Q: An aspartate on a strand, flanked by valine and tyrosine, marks this site on a DUF503 domain-containing protein. The binder is a nanobody, numbered sequentially along its chain.

Target: MTIGFCLLELYLPESGSLKGKRSILEGLTKRVRNKFNISISELSDNDLWQKAVLGVAIVCNDSRHANQVLSKVVDLVQKDHRVHLVDYSLEMI

Starting nanobody: QVQLQESGGGLVQAGGSLRLSCAASGNSFSSNSTGWYRQAPGKEREFVAAINSVDQTFYADSVKGRFTISRDNAKNTVYLQMNSLKPEDTAVYYCASNFWRYWGQGTQVTVSS

Modelled complex:
Amino acid sequence: MTIGFCLLELYLPESGSLKGKRSILEGLTKRVRNKFNISISELSDNDLWQKAVLGVAIVCNDSRHANQVLSKVVDLVQKDHRVHLVDYSLEMI
Amino acid sequence: QVQLQESGGGLVQAGGSLRLSCAASGNSFSSNSTGWYRQAPGKEREFVAAINSVDQTFYADSVKGRFTISRDNAKNTVYLQMNSLKPEDTAVYYCASNFWRYWGQGTQVTVSS
């Protein structure tokens, strides 16, 4: 039994407000949820409108599979032109 | 556990320069992004600059061309070189790392006209 966990640190250069940040992140997280069987949520709880930290989790019985799915999530985020991926981490728990 | 210590703040005249340091200590800590944030009295904390594990840099529009972030991995220290300082740069400057898990206590920067 494996929990795959991924942290994503994002920079949103075109965000001009907390409302604008929320809109960008809602679109991104909806696309990730639609494509992958994972849980995703913003973990940052501060008022930074150009930065965000997202958490992504998957539960499965194969750590290789969990790593492959989370790596594809990272790739999808990297292709989104409204966010810049500053850093990410992948852990198997 | 990681501890972050900012230093280098102070009082400077407009047009002047300061270099802030963010030194990391504690458990092994070297591969994550580190960023600078600032908060002026009565305002929300805002992003200033960040550097990631592969030395890519990111800047807020308000500081592009004036501030430079850099890292010295041997010293576990991240620097913010601040040039052409303006009174609106007056704030407490914080560093943060590990996906905002660790924050320093802040260092005051005051730019007089």
């Amino acid at each position: 039994m494996t929990i795959g966990f991924c942290l994503l640190e994002l920079y949103l250069p075109e965000s001009g407000s907390l409302k604008g940040k929320r809109s960008i992140l809602e679109g991104l997280t909806k696309r990730v949820r639609n494509k992958f069987n994972i849980s995703i949520s913003e973990l940052s709880d501060n008022d930074l409108w150009q930065k965000a930290v997202l958490g992504v989790a998957i539960v499965c019985n194969d750590s290789r599979h969990a790593n492959q799915v989370l790596s594809k999530v990272v790739d999808l985020v990297q292709k989104d032109h409204r966010v810049h991926l500053v850093d990410y981490s992948l852990e198997m728990i | 556990q990681v501890q972050l210590q900012e230093s280098g703040g102070g009082l400077v005249q407009a047009g002047g320069s300061l270099r802030l340091s963010c030194a990391a200590s504690g458990n092994s800590f070297s591969s994550n992004s580190t960023g600078w944030y600032r908060q002026a009295p009565g305002k929300e904390r805002e992003f200033v600059a960040a550097i990631n594990s592969v030395d890519q840099t990111f800047y807020a529009d308000s500081v592009k061309g004036r501030f430079t972030i850099s890292r010295d991995n041997a010293k576990n220290t991240v620097y913010l070189q601040m040039n052409s300082l303006k009174p609106e740069d007056t704030a407490v400057y914080y560093c943060a790392s590990n996906f905002w898990r660790y924050w320093g206590q802040g260092t005051q920067v005051t730019v007089s006209s």

What is the evidence?

A: Structures and outcomes alike come from computed assessments of the interface, not from experiment. Each design is compared with the current lead, initially the starting nanobody.

Q: What do the nanobody mutations N52I and F99K do?

A: N52, in CDR2, hydrogen-bonds to the backbone of target V86. F99, in CDR3, lies against target L7, L8, E9, V53, D87, Y88 and S89. Predicted affinity decreases sharply, and no reliable pose emerges. Isoleucine cannot form that side-chain bond, and lysine puts charge on a partly hydrophobic patch, so either could be responsible.

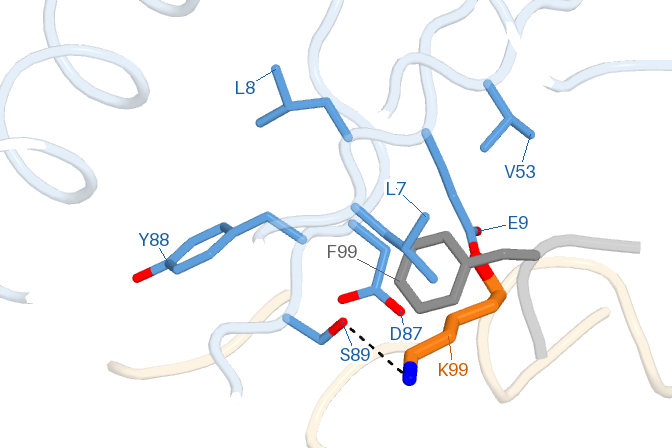
F99K is shown with target L7, E9, V53 and Y88, with the old side chain gray, the new one orange and target residues blue. Dashes in these pictures mark polar contacts in a single prediction; only those that persist from model to model count as bonds in the text.

Q: How about F58I with R101W?

A: F58, in CDR2, rests on target Y11 and V86, while R101, in CDR3, grazes target L7. The design ranks worse. I58 keeps both partners, but W101 finds no lasting contact. Some contacts form elsewhere, while the backbone hydrogen bonds from binder S33 to target D87 and binder Y59 to target Y11 disappear, suggesting a less favorable seating.

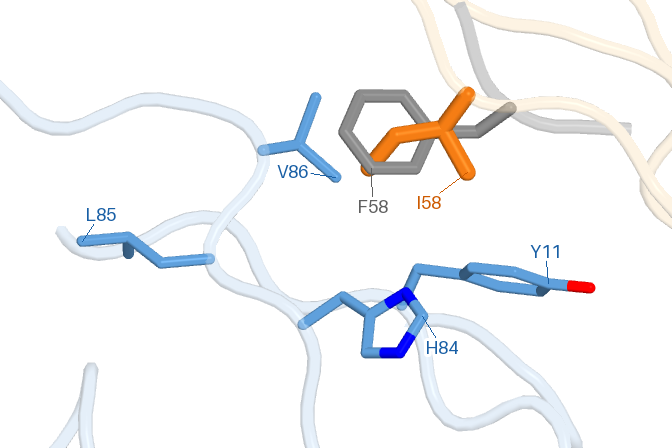
F58I is shown with target Y11 and V86.

Q: And S33F with F99E?

A: S33, in CDR1, hydrogen-bonds to target E9 and nestles against target D87, bonding to it through the binder backbone. F99 spans the strands. This is expected to be a much weaker binder, with no dependable pose. Phenylalanine may crowd position 33, and the acidic target residues may repel glutamate.

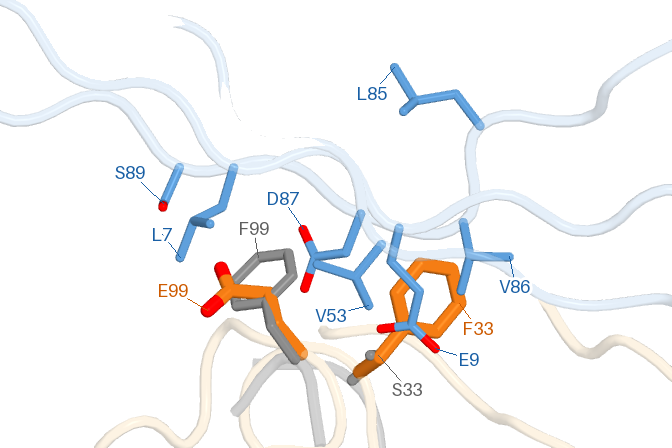
F99E and S33F are overlaid on the earlier pose, near target E9, V53 and D87.

Q: What happens with S31D and N52E?

A: S31, in CDR1, only brushes target D87, and N52 bonds to target V86. The pair is predicted to weaken binding greatly, leaving the placement uncertain. Both add negative charge near D87, making repulsion plausible.

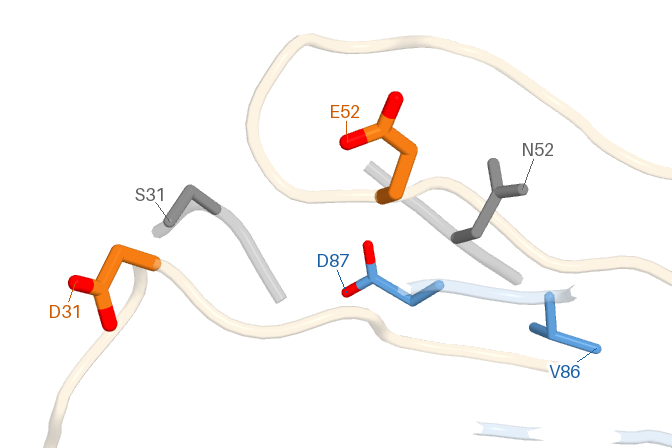
N52E and S31D appear with target V86 and D87.

Q: What about S33A with D55L?

A: S33 meets target E9 and D87, whereas D55, in CDR2, has no consistent target contact. The design is superior by the score and becomes the current lead, with both mutations carried forward. A33 gives up the E9 bond but keeps the backbone bond and packing with D87. L55 stays off the target, and binder F58 gains target H84. The serine hydroxyl appears dispensable, and removing an acid may suit this site, but neither mutation can be credited alone.

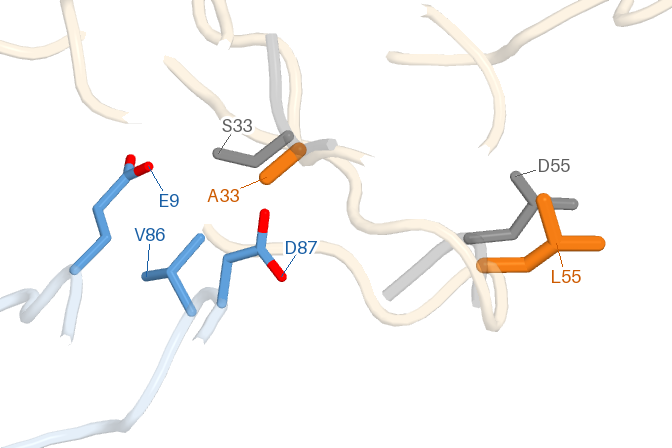
S33A and D55L are shown with target E9, V86 and D87.

Q: How do N52M and Y59I fare?

A: N52 bonds to the backbone of target V86, and Y59, in CDR2, uses its own backbone to bond to target Y11. The design ranks far worse and cannot be placed with confidence. Isoleucine could in principle keep a backbone bond, so losing asparagine's amide is the simpler explanation, though unproven.

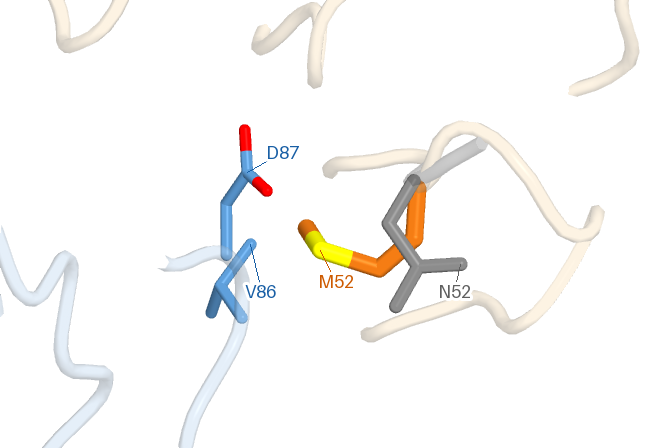
N52M is superimposed on the earlier pose beside target V86 and D87.

Q: What if S31D is paired with N32D?

A: Both original CDR1 residues skim target D87. Predicted affinity decreases steeply. D31 still makes only glancing contact, while D32 brings its negative charge close to D87. Repulsion probably contributes, showing how even a peripheral position could matter.

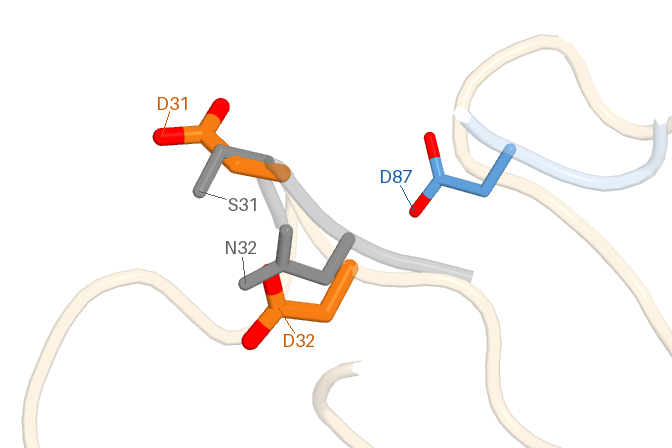
N32D and S31D are drawn beside target D87.

Q: What about F58L and F99L?

A: F58 covers target Y11, H84 and V86, and F99 reaches from target L7 across to S89. The result is far inferior by the score, without a trustworthy pose. Leucine keeps the hydrophobic character, so the breadth or flatness of one or both rings probably matters.

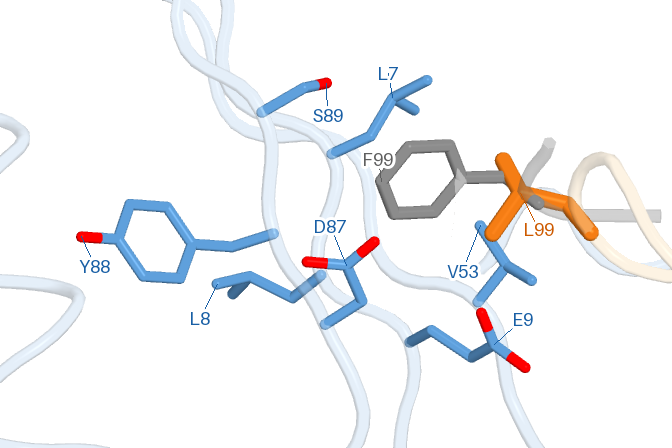
F99L appears with target L7, V53, D87 and Y88.

Q: How does F99R with W100Y compare?

A: F99 lies across the strands, and its CDR3 neighbor W100 contacts target S44, L48, K51, A52 and V53. A much weaker binder is expected, and its pose is unresolved. Arginine might seem suited to the nearby acids, but probably replaces the ring's packing poorly. Tyrosine's share is unknown.

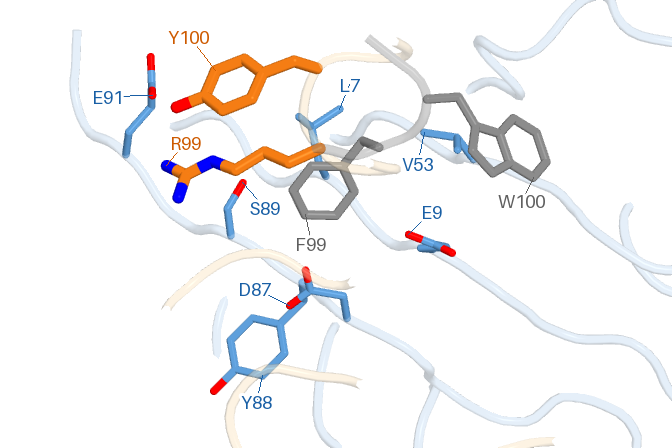
F99R and W100Y are laid onto the earlier pose near target E9, V53, D87 and E91.

Q: And F58I together with F99N?

A: F58 sits on target Y11, H84 and V86, and F99 on the patch around target L7 and V53. The mutations are predicted to weaken binding severely, and no convincing complex forms. An earlier I58 design kept its pose, which casts suspicion on the small, polar asparagine, although the accompanying mutations differ.

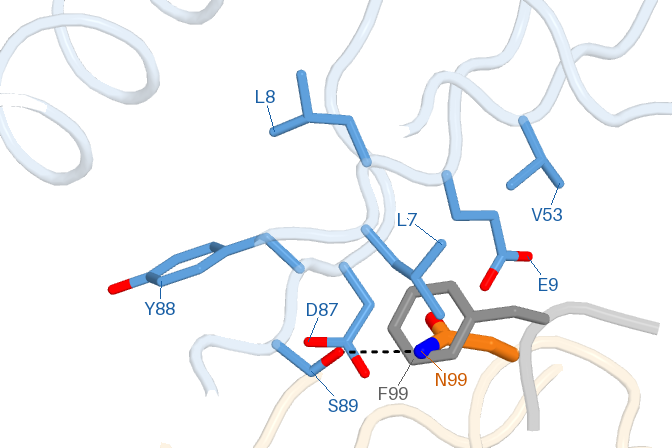
F99N is shown among target L7, E9, V53 and Y88.

Q: What comes of A33K and F58G?

A: A33 sits against target D87, and F58 covers target Y11, H84 and V86. This design ranks much worse, with no settled pose. Lysine may be too long for its spot despite the attractive charge, and glycine removes the ring's packing altogether.

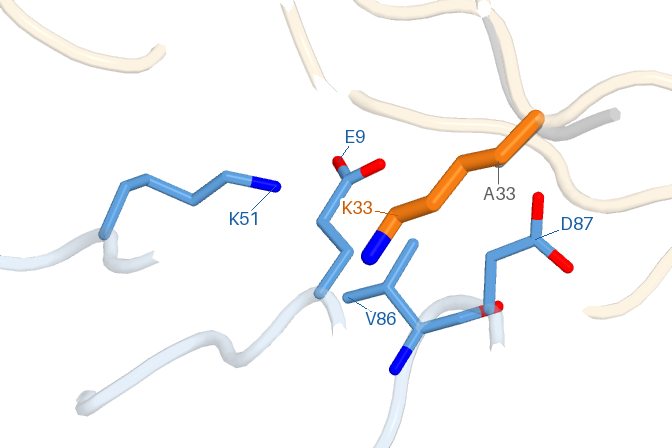
A33K is overlaid on the earlier pose with target E9, K51 and D87.

Q: What about S31G with F99W?

A: S31 has marginal contact with target D87, while F99 touches both D87 and the strand carrying target L7. Predicted affinity decreases greatly, and the pose is unreliable. Tryptophan may be too large, so aromatic character may not suffice. Glycine could also loosen CDR1.

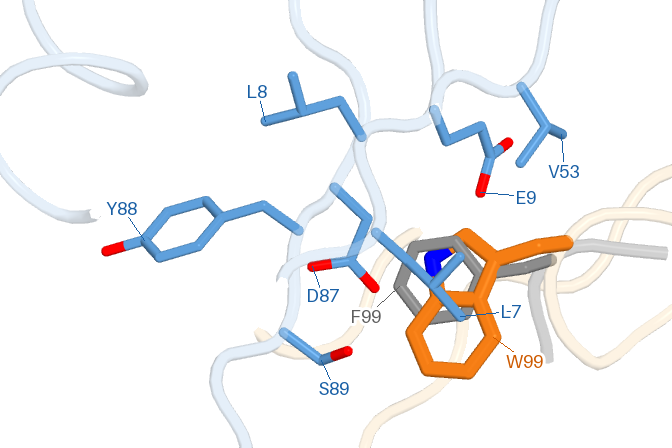
F99W is drawn with target L7, V53, D87 and S89.

Q: How do F58G and R101N turn out?

A: F58 leans on target Y11, H84 and V86, and R101 just reaches target L7. The design is markedly inferior by the score and lacks a credible pose. The missing ring is the more obvious loss, although arginine's charge could also help near an acidic surface.

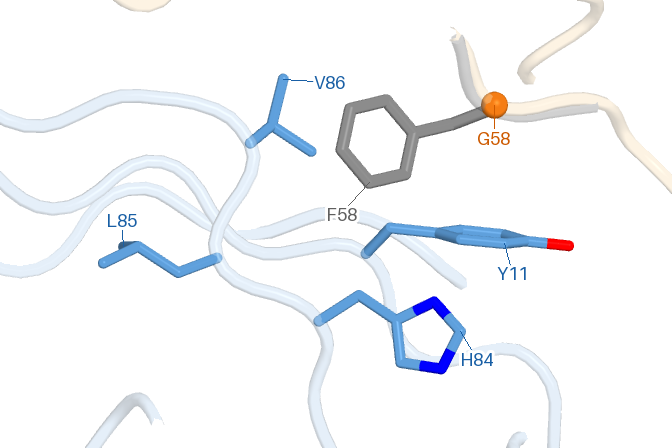
F58G is placed on the earlier pose with target Y11, H84 and V86.

Q: What do F99G and W100E do?

A: The original rings cover adjoining patches that share target V53. Replacing them is predicted to weaken binding drastically, with no clear placement. Much of CDR3's hydrophobic surface goes, and glutamate may be unwelcome near target E9.

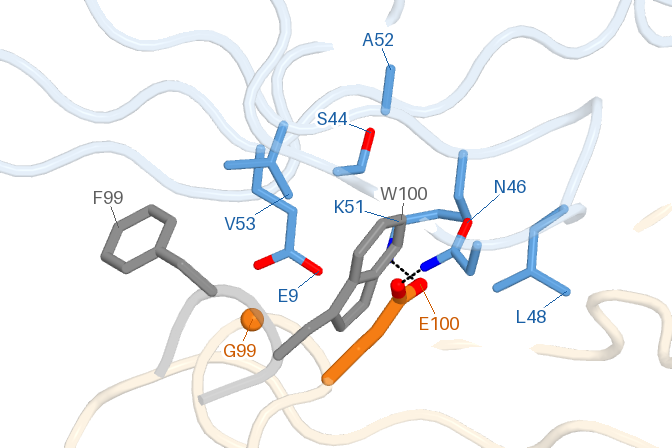
W100E and F99G appear with target E9, L48, K51 and V53.

Q: And N52W with F58H?

A: N52 and F58 both meet target V86, by hydrogen bonding and packing respectively. A far weaker binder is expected, and its position is uncertain. Bulky tryptophan probably cannot reproduce asparagine's bond, while histidine offers a smaller, more polar ring.

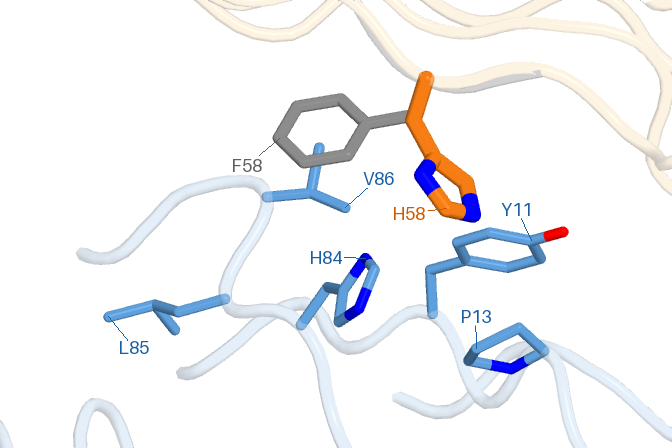
F58H is superimposed on the earlier pose near target Y11, H84 and V86.

Q: How about A33R and N52D?

A: A33 bonds to target D87 through its backbone, and N52 bonds to target V86. The design ranks far worse, yielding no firm pose. Arginine may crowd position 33. Aspartate resembles asparagine in shape, but normally cannot donate a side-chain hydrogen bond and adds charge near D87.

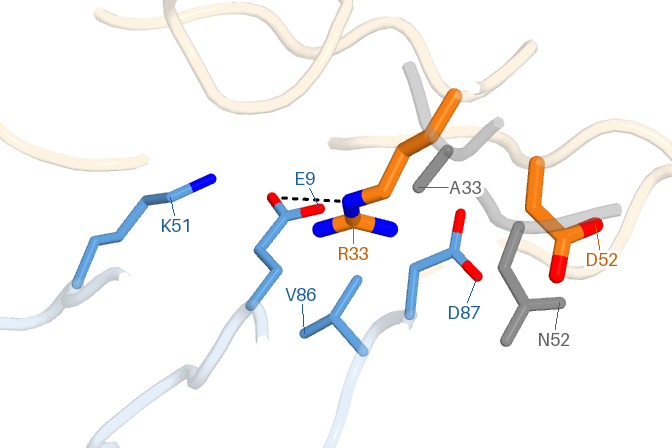
A33R and N52D are shown with target E9, V86 and D87.

Q: What happens with S53P and W100L?

A: The binder's S53, in CDR2, has no persistent target contact, while W100 touches target S44, L48, K51, A52 and V53. Predicted affinity increases greatly, and both mutations enter the current lead. P53 brushes target D87, L100 touches just target K51 and V53, and binder Y37 loses its hydrogen bond to K51. The contacts do not explain the gain. Proline may stiffen CDR2, or leucine may fit more comfortably, but their effects cannot be separated.

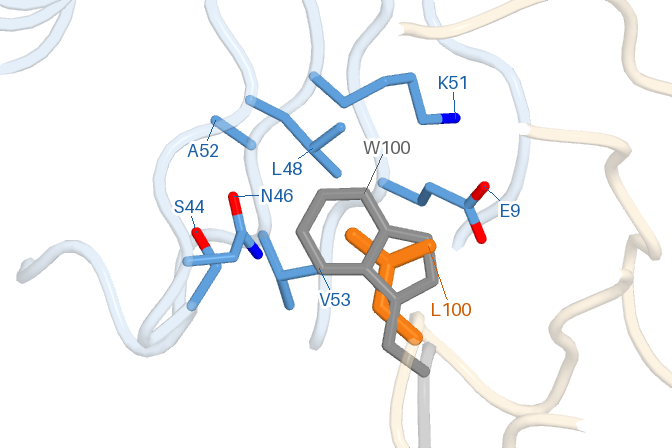
W100L is drawn with target L48, K51 and V53.

Q: What about F99L with L100S?

A: F99 contacts target L7, E9, V53, D87, Y88 and S89, and L100 contacts target K51 and V53. The design is far inferior by the score. L99 keeps only L7, E9 and D87. S100 trades its packing for a hydrogen bond to E9, and binder Y37 regains its bond to K51. These polar gains apparently cannot offset the lost packing.

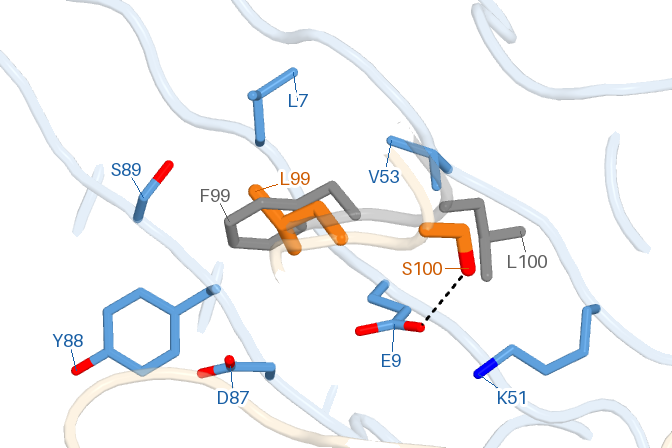
F99L and L100S appear with target E9, K51, V53 and Y88.

Q: Which design is best overall?

A: The one carrying S33A, S53P, D55L and W100L. It ranks far better than the start and has a confidently predicted interface.

Its sequence is: QVQLQESGGGLVQAGGSLRLSCAASGNSFSSNATGWYRQAPGKEREFVAAINPVLQTFYADSVKGRFTISRDNAKNTVYLQMNSLKPEDTAVYYCASNFLRYWGQGTQVTVSS

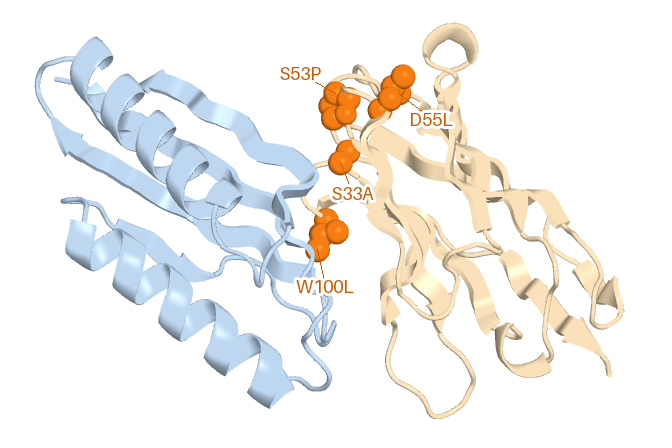
The final complex shows the target in pale blue and the binder in pale orange, with side chains that differ from the start as orange spheres.

Q: What does this target want from a binder?

A: The predictions favor phenylalanine at binder position 99, spread over target L7, V53 and their neighbors, and at 58, covering target Y11, H84 and V86. They favor asparagine at 52, bonded to the backbone of V86, and a small residue at 33, whose backbone bonds to target D87. Every design replacing F99, F58 or N52 ranks worse, though always with a second mutation present.

At binder position 100, the favored design has a compact hydrophobic leucine against target K51 and V53, accompanied in CDR2 by proline at 53 and leucine at 55. Binder framework residues Y37, R45, F47 and W103 supply packing around target Y11, L48 and K51, and binder Y59 adds a backbone bond to Y11.

The predictions argue against new acids near target E9 and D87, bulky side chains at binder position 33, and exchanging broad hydrophobic contact for charge or isolated hydrogen bonds.